Target, a stress-response A/B barrel domain-containing protein: MTVVHVVLVKFKAEVGEAMKQELCNKVVSLKDVIPGIIKASAGKNFSDRSKGFEWGWVFEHTSKKDLDDYAVHPAHQEFVKLLGNYRTDILAFDYEI

Starting antibody Fv: VH: QVQLVQSGAEVKKPGSSVKVSCKASGGNVNSFAISWVRQAPGQGLEWMGWILPILGFANYAQKFQGRVIITADESSNTAYMELNSLKSEDTAVYYCAKIKKKRSKKPNKPSVLFLDIWGQGTMVTVSS VL: DIVLTQTPLSLPVSLGDQASISCRSSQSLDDGDGYNYPHWYLQKPGQSPKLLIYKTSNRASGVPDRFSGSGSGTDFTLKISRVEAEDLGVYFCSQVNAVLRSTFGAGTKLELK

Folding the sequences together gives this model.
Amino acid sequence: MTVVHVVLVKFKAEVGEAMKQELCNKVVSLKDVIPGIIKASAGKNFSDRSKGFEWGWVFEHTSKKDLDDYAVHPAHQEFVKLLGNYRTDILAFDYEI
Amino acid sequence: QVQLVQSGAEVKKPGSSVKVSCKASGGNVNSFAISWVRQAPGQGLEWMGWILPILGFANYAQKFQGRVIITADESSNTAYMELNSLKSEDTAVYYCAKIKKKRSKKPNKPSVLFLDIWGQGTMVTVSS
Amino acid sequence: DIVLTQTPLSLPVSLGDQASISCRSSQSLDDGDGYNYPHWYLQKPGQSPKLLIYKTSNRASGVPDRFSGSGSGTDFTLKISRVEAEDLGVYFCSQVNAVLRSTFGAGTKLELK
């Protein structure tokens, strides 16, 4: 069953919009090197019901196993380390379709 | 179509370092991962490591951990492989190759990865 | 790591012969849900390797249909139905795993008798 992995983030006050966009471009690039990713998108929130979450991304994975493999993939782990320098909060939400 | 063009042959002394370049054309180096593979004279292919240029992150074969540094520069559209503390056993042709991810024809099956485009190779000779 | 074992290491032929090269893997490949598939490369004398077959049986662009790949599990085969002079060189089987690590077989040299 396909897994949808939704991630929302809040950034430190000093982080500019160019850096936020760059981080989104980097996370989406993982779809080109991690074989279990079907689709990836990222973007800035435009609605007023986000509870302060500013940006997010949505990945589709081929299975729960592939989401687990994504989580420990070296490219993903390096991205998580990078993101950690800029974010204050993160929310993940996963479901099957 | 992406092409990879590598720097020219080099002759090095033991204990020195070499840095081989791999320039991409027909595509942006940040759009794909690059693998480095070497071939000693008369021998098979030996994988050295890969880089994902957009993240600046590289991963290395255990044999080369601590001696190899793989980098990329977006402004020159070029990847680099540096091998330190050279020994005569490092005499080889060094290749860069593009990693391709191809979507499965079957729904809900993972994509396949392979090396689709190779550079022309760079001969590195290590001799006293 | 996945070990790929090619046989034979040397394959002498006459032009027009059928040729068959075997690649055996230490782990099951092409098994439905995995990321690991064998690929085949031809390295002609003085050249870099060139992709011939990807994902067991798919010919790369420009590869003649006299080349075919088959197999499943741990046993895979590359066949050339009628060898031509341009087919001479060293054939490698290969795989790239989900974390982008590659392994290669030792190679099979296709050469004239």

The site centers on the target's V33–P35 segment and extends to helical surfaces around its K26, P74 and F79. Antibody residues are labeled VH or VL and numbered sequentially along each chain. All structures and binding outcomes are predictions from modeled complexes, not measurements. Each mutant is compared with the parent, the best design so far.

The predicted binding call for VH L52A + VL L100F is a large loss. Both leucines rest against target V33 in the parent, and the mutant cannot be placed reliably. Shrinking one and enlarging the other may spoil the fit around this valine.

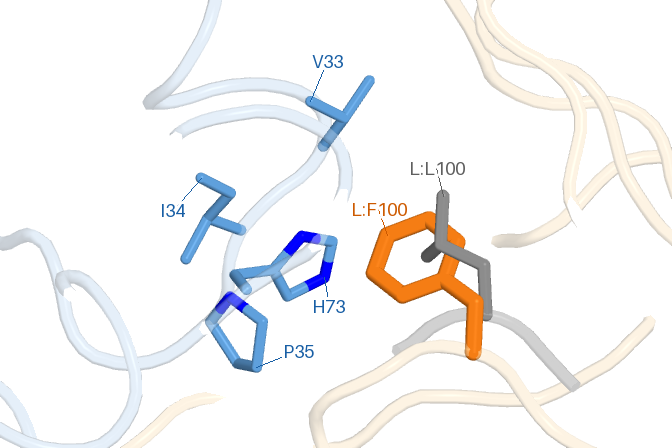
VL L100F near target V33 and H73, with the old side chain gray, the new one orange and target residues blue. The close-ups each come from a single predicted structure, whose polar contacts are dashed; the text counts only contacts that most of the models share.

In silico, the affinity of VH P110F + VL A98H declines sharply. VH P110 only grazes the target, whereas VL A98 contacts target P35 and hydrogen-bonds through its backbone to H73. Two bulky rings may crowd this region, although no dependable complex shows it.

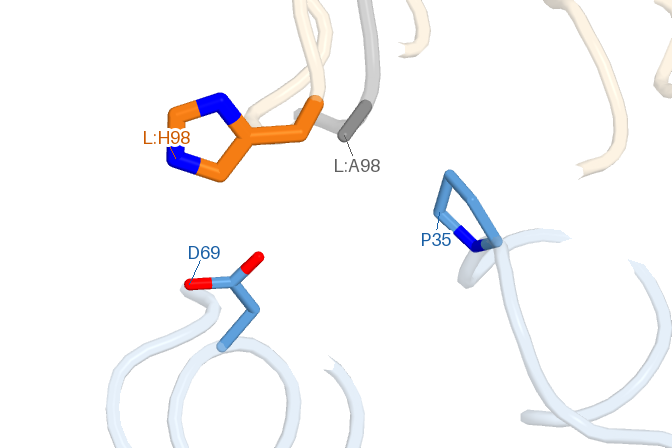
VL A98H near target P35 and D69.

In VH N108L + VL Y35V, predicted recognition of the target is poorer. The original residues hydrogen-bond to target T2 and D66, respectively, and both replacements are branched and nonpolar. The mutant's binding geometry is uncertain, so the cause of the decline is unclear.

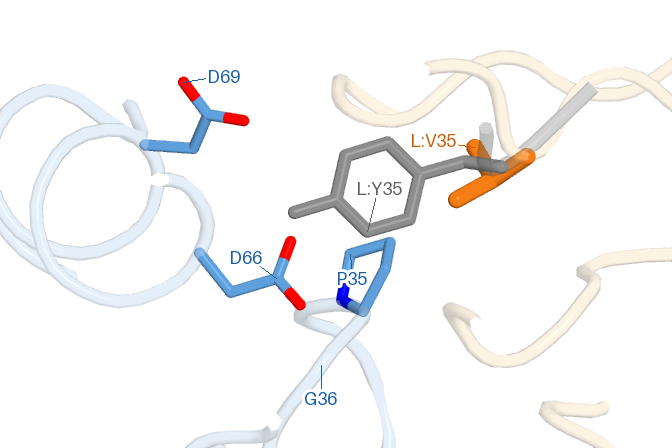
VL Y35V near target P35, G36, D66 and D69.

VH S31R + VH S111A appears in the model to have little effect on binding. VH residue 31 stays peripheral to target D32. The alanine still touches target P35 but lacks serine's backbone hydrogen bond to it. The parent is retained.

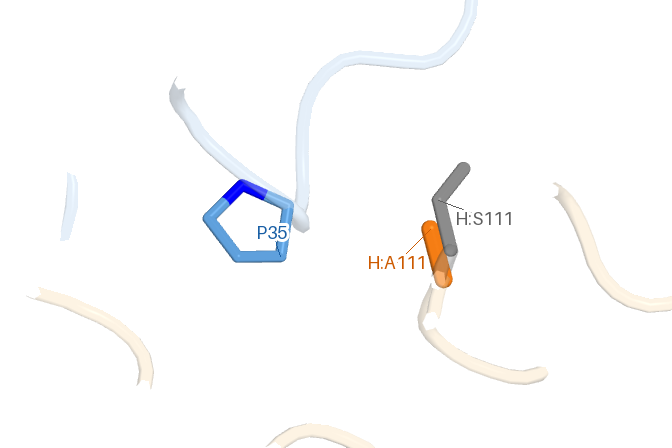
VH S111A beside target P35.

With VH S31E + VH L55W, the predicted hold on the target loosens. No reliable arrangement emerges. Tryptophan may be too large for leucine's place against target K26 and F79, and glutamate may repel target D32.

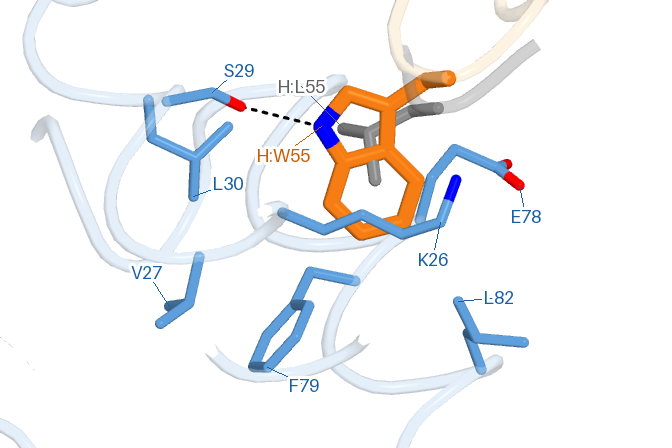
VH L55W near target K26, E78 and F79.

The computed binding call for VH R103L + VH P107R is a gain. Leucine gives up a hydrogen bond to the target I38 backbone, while the new arginine brushes target T2 and I97. VH S111 shifts its hydrogen bond from target P35 to G36. These contacts do not readily explain the gain. This mutant becomes the parent.

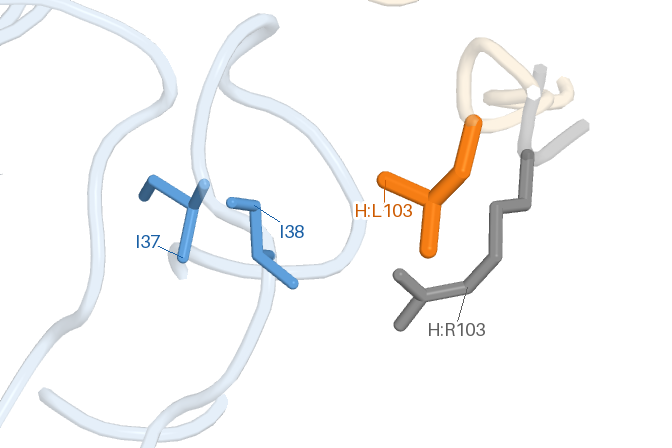
VH R103L beside target I37 and I38.

Modeled affinity for VH W50L + VH S111M + VL A98D falls steeply, and its orientation is unresolved. VH W50 only skims target P74 in the parent. Methionine may crowd the target P35–G36 loop, and aspartate may be poorly accommodated near target H73.

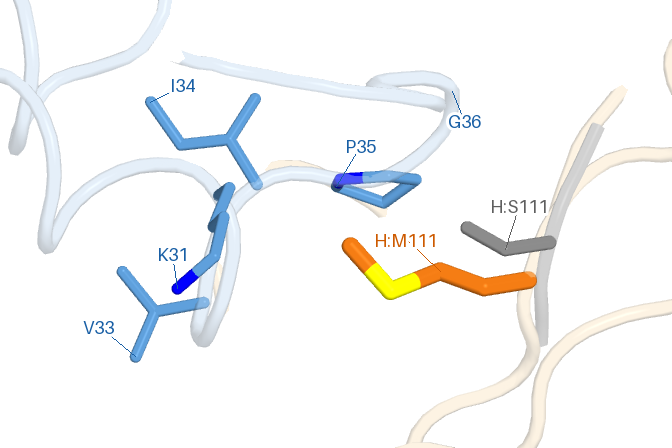
VH S111M near target V33, P35 and G36.

In VH L103Y + VL A98I, recognition is predicted to be poorer. Yet tyrosine adds hydrogen bonds to target D32 and the K31 backbone, while isoleucine meets target P35 and D69 and keeps the backbone bond to H73. The added contacts leave the decline unexplained.

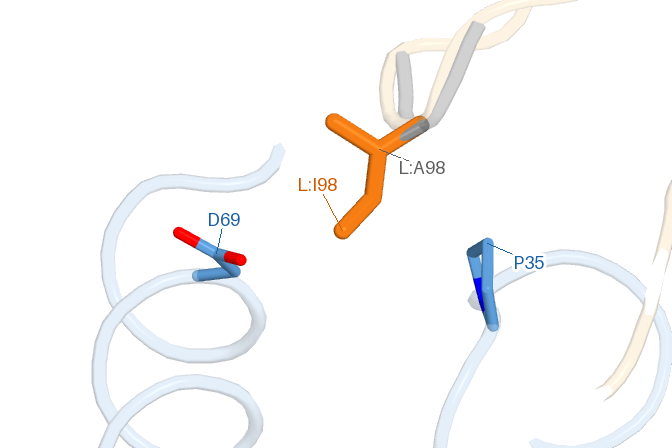
VL A98I beside target P35 and D69.

VH R107S + VH N108L + VL A98V appears to impair modeled binding severely, leaving no trustworthy complex. Leucine replaces a polar side chain that hydrogen-bonds to target M1 and T2, and serine shortens a peripheral one. The branched valine may fit poorly near target H73.

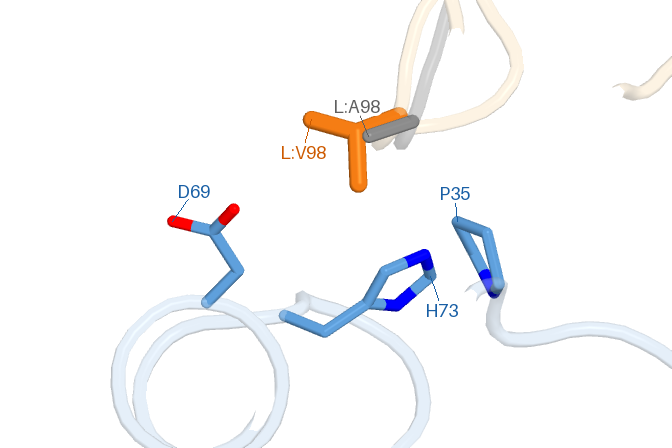
VL A98V near target P35, D69 and H73.

With VH K101Q + VH K109Y + VL L100F, the computed hold loosens greatly, and no binding mode is well defined. In the parent, VH K101 hydrogen-bonds to the backbone of target K31, I34 and I37, while the other two residues make glancing contact. Neutral glutamine probably suits these carbonyls less well than charged lysine, although its effect is not isolated.

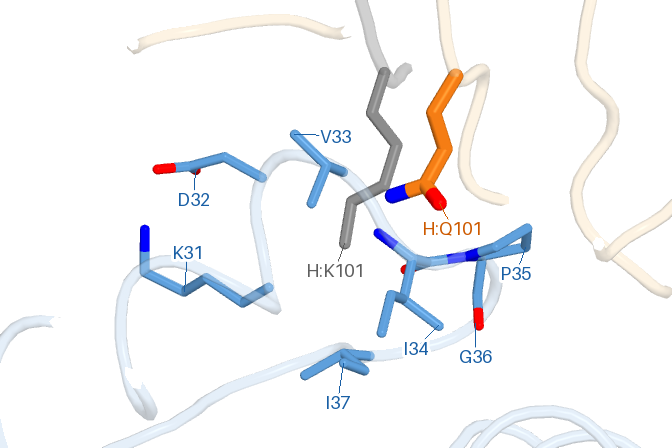
VH K101Q near target K31, I34 and I37.

The predicted call for VH N108T + VH S111G is a large gain in binding. Threonine loses the hydrogen bonds to target M1 and T2, while glycine restores the backbone bond to target P35. VH I54, F57 and K101 gain contacts with target N25, A75 and P35, respectively. Glycine's flexibility may help CDR-H3 settle, but either substitution could contribute. Both are carried forward.

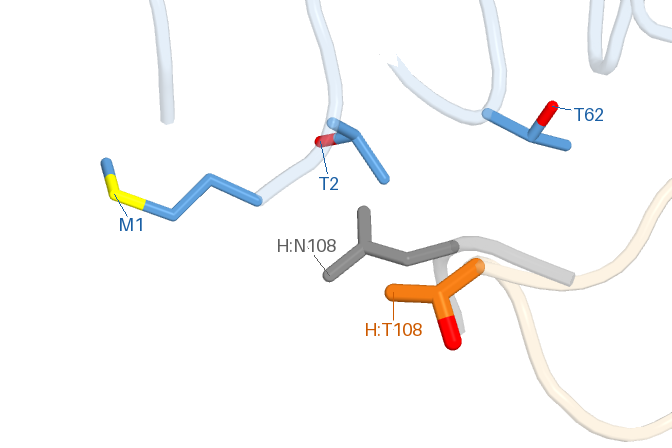
VH N108T near target M1, T2 and T62.

In silico, the affinity of VH L103I + VH G111D + VL Y35T drops sharply. Aspartate trades the backbone bond with target P35 for a hydrogen bond to G36, and neither isoleucine nor threonine keeps steady contact. VH K101 and P110 also lose their packing against target P35, suggesting a displaced loop.

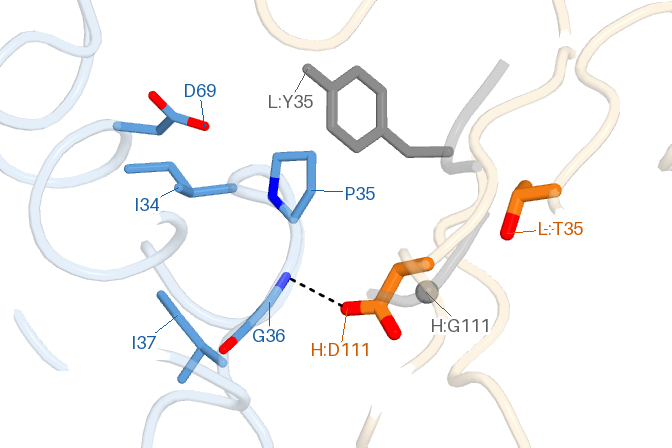
VH G111D and VL Y35T near target P35, G36 and D69.

In VH K109H + VL G34S, predicted recognition is essentially intact. Histidine, like lysine, only grazes target T62, and VL residue 34 makes no lasting contact in either form. The parent is kept.

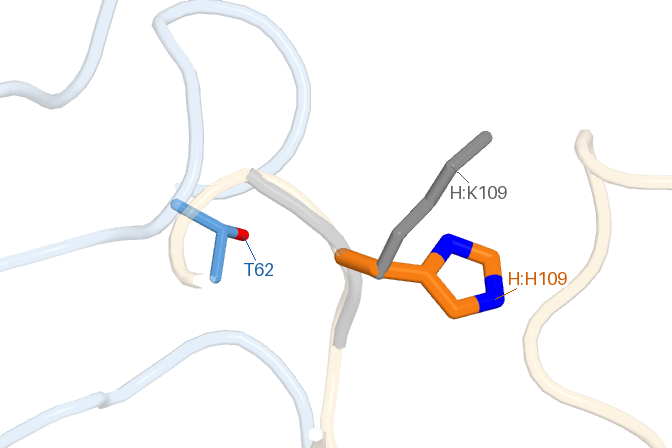
VH K109H beside target T62.

VH T108V + VH G111R is predicted to impair binding severely, with no convincing placement on the target. Valine removes a hydroxyl near target T2 and T62, and arginine is probably too bulky where glycine's backbone bonds to target P35.

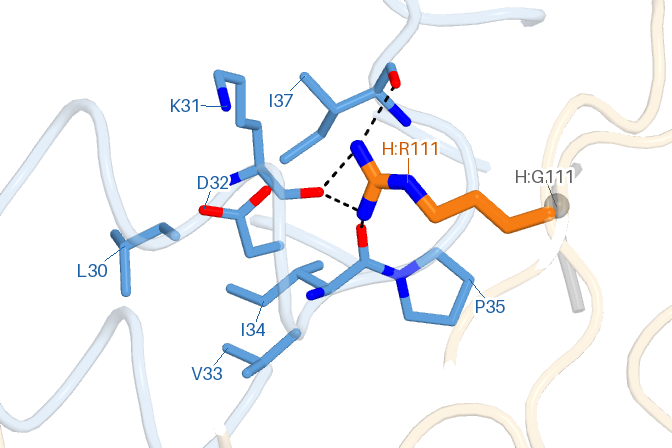
VH G111R near target K31, V33 and P35.

With VL D30G + VL Y35A + VL S102T, the modeled hold tightens. Alanine preserves the contact with target P35, so the aromatic ring seems unnecessary. The other two positions do not consistently reach the target before or after. VH W50 now meets target V33, suggesting an indirect adjustment. This mutant becomes the parent.

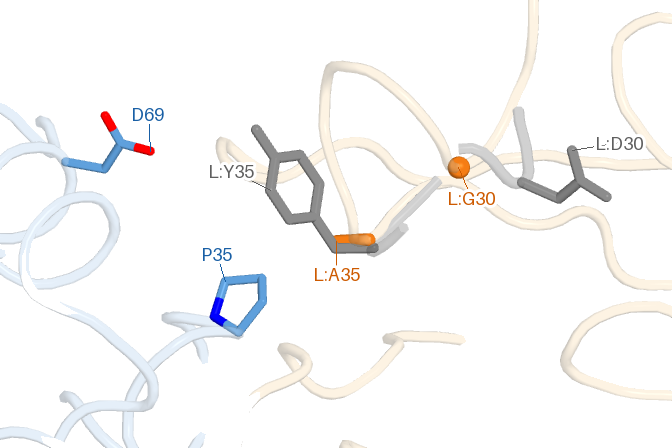
VL Y35A and VL D30G, shown with target P35 and D69.

The computed binding call for VH L55V + VL L100I is essentially no change. Valine keeps the contacts with target K26, E78 and F79, and isoleucine stays against target V33. Both sites seem to tolerate conservative exchanges, but neither is adopted.

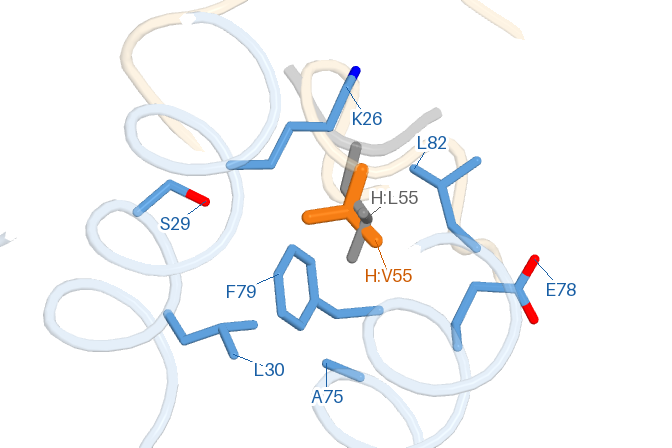
VH L55V near target K26, E78 and F79.

In silico, the affinity of VH F57W + VH L103V declines steeply. Tryptophan gains a hydrogen bond to target E78 but loses contact with A75, valine no longer reaches target I38, and VH W50 loses its packing against target V33. The lost nonpolar contacts may outweigh the new bond.

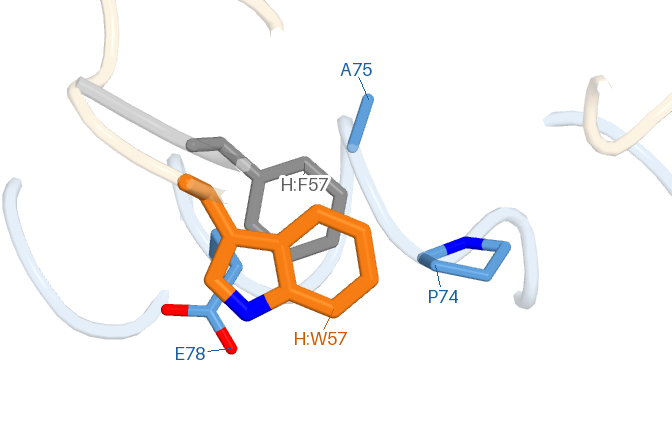
VH F57W beside target P74, A75 and E78.

The best design, predicted to bind far better than the start, combines VH R103L + P107R + N108T + S111G with VL D30G + Y35A + S102T: VH: QVQLVQSGAEVKKPGSSVKVSCKASGGNVNSFAISWVRQAPGQGLEWMGWILPILGFANYAQKFQGRVIITADESSNTAYMELNSLKSEDTAVYYCAKIKKKLSKKRTKPGVLFLDIWGQGTMVTVSS VL: DIVLTQTPLSLPVSLGDQASISCRSSQSLGDGDGANYPHWYLQKPGQSPKLLIYKTSNRASGVPDRFSGSGSGTDFTLKISRVEAEDLGVYFCSQVNAVLRTTFGAGTKLELK

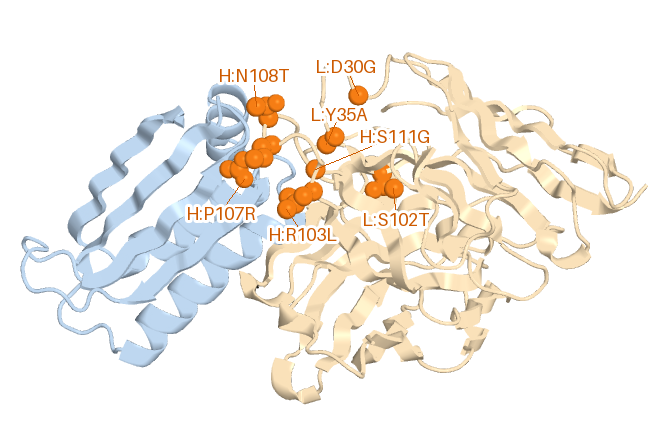
The final complex, with the target pale blue, the binder pale orange and substituted side chains as orange spheres.

The predictions favor hydrophobic enclosure of target V33 by VH W50, L52 and L113 and by leucine or isoleucine at VL 100. Along the adjoining target loop, they favor VH K101 for hydrogen bonds to the backbone, and compact VH P110, VH G111 and VL A35 against target P35. VH L103 and R107 cover target I38, with the arginine also forming a salt bridge to target E60. The target helices suit VH I54, leucine or valine at VH 55, VH F57 and VL V99, while the VL A98 backbone bonds to target H73.

The predictions disfavor large or charged residues at VH 111, side chains larger than alanine at VL 98, aromatics at VH 55 or VL 100, and hydrogen bonds gained at the expense of packing. Because every mutant combines substitutions, these single-position preferences remain inferences.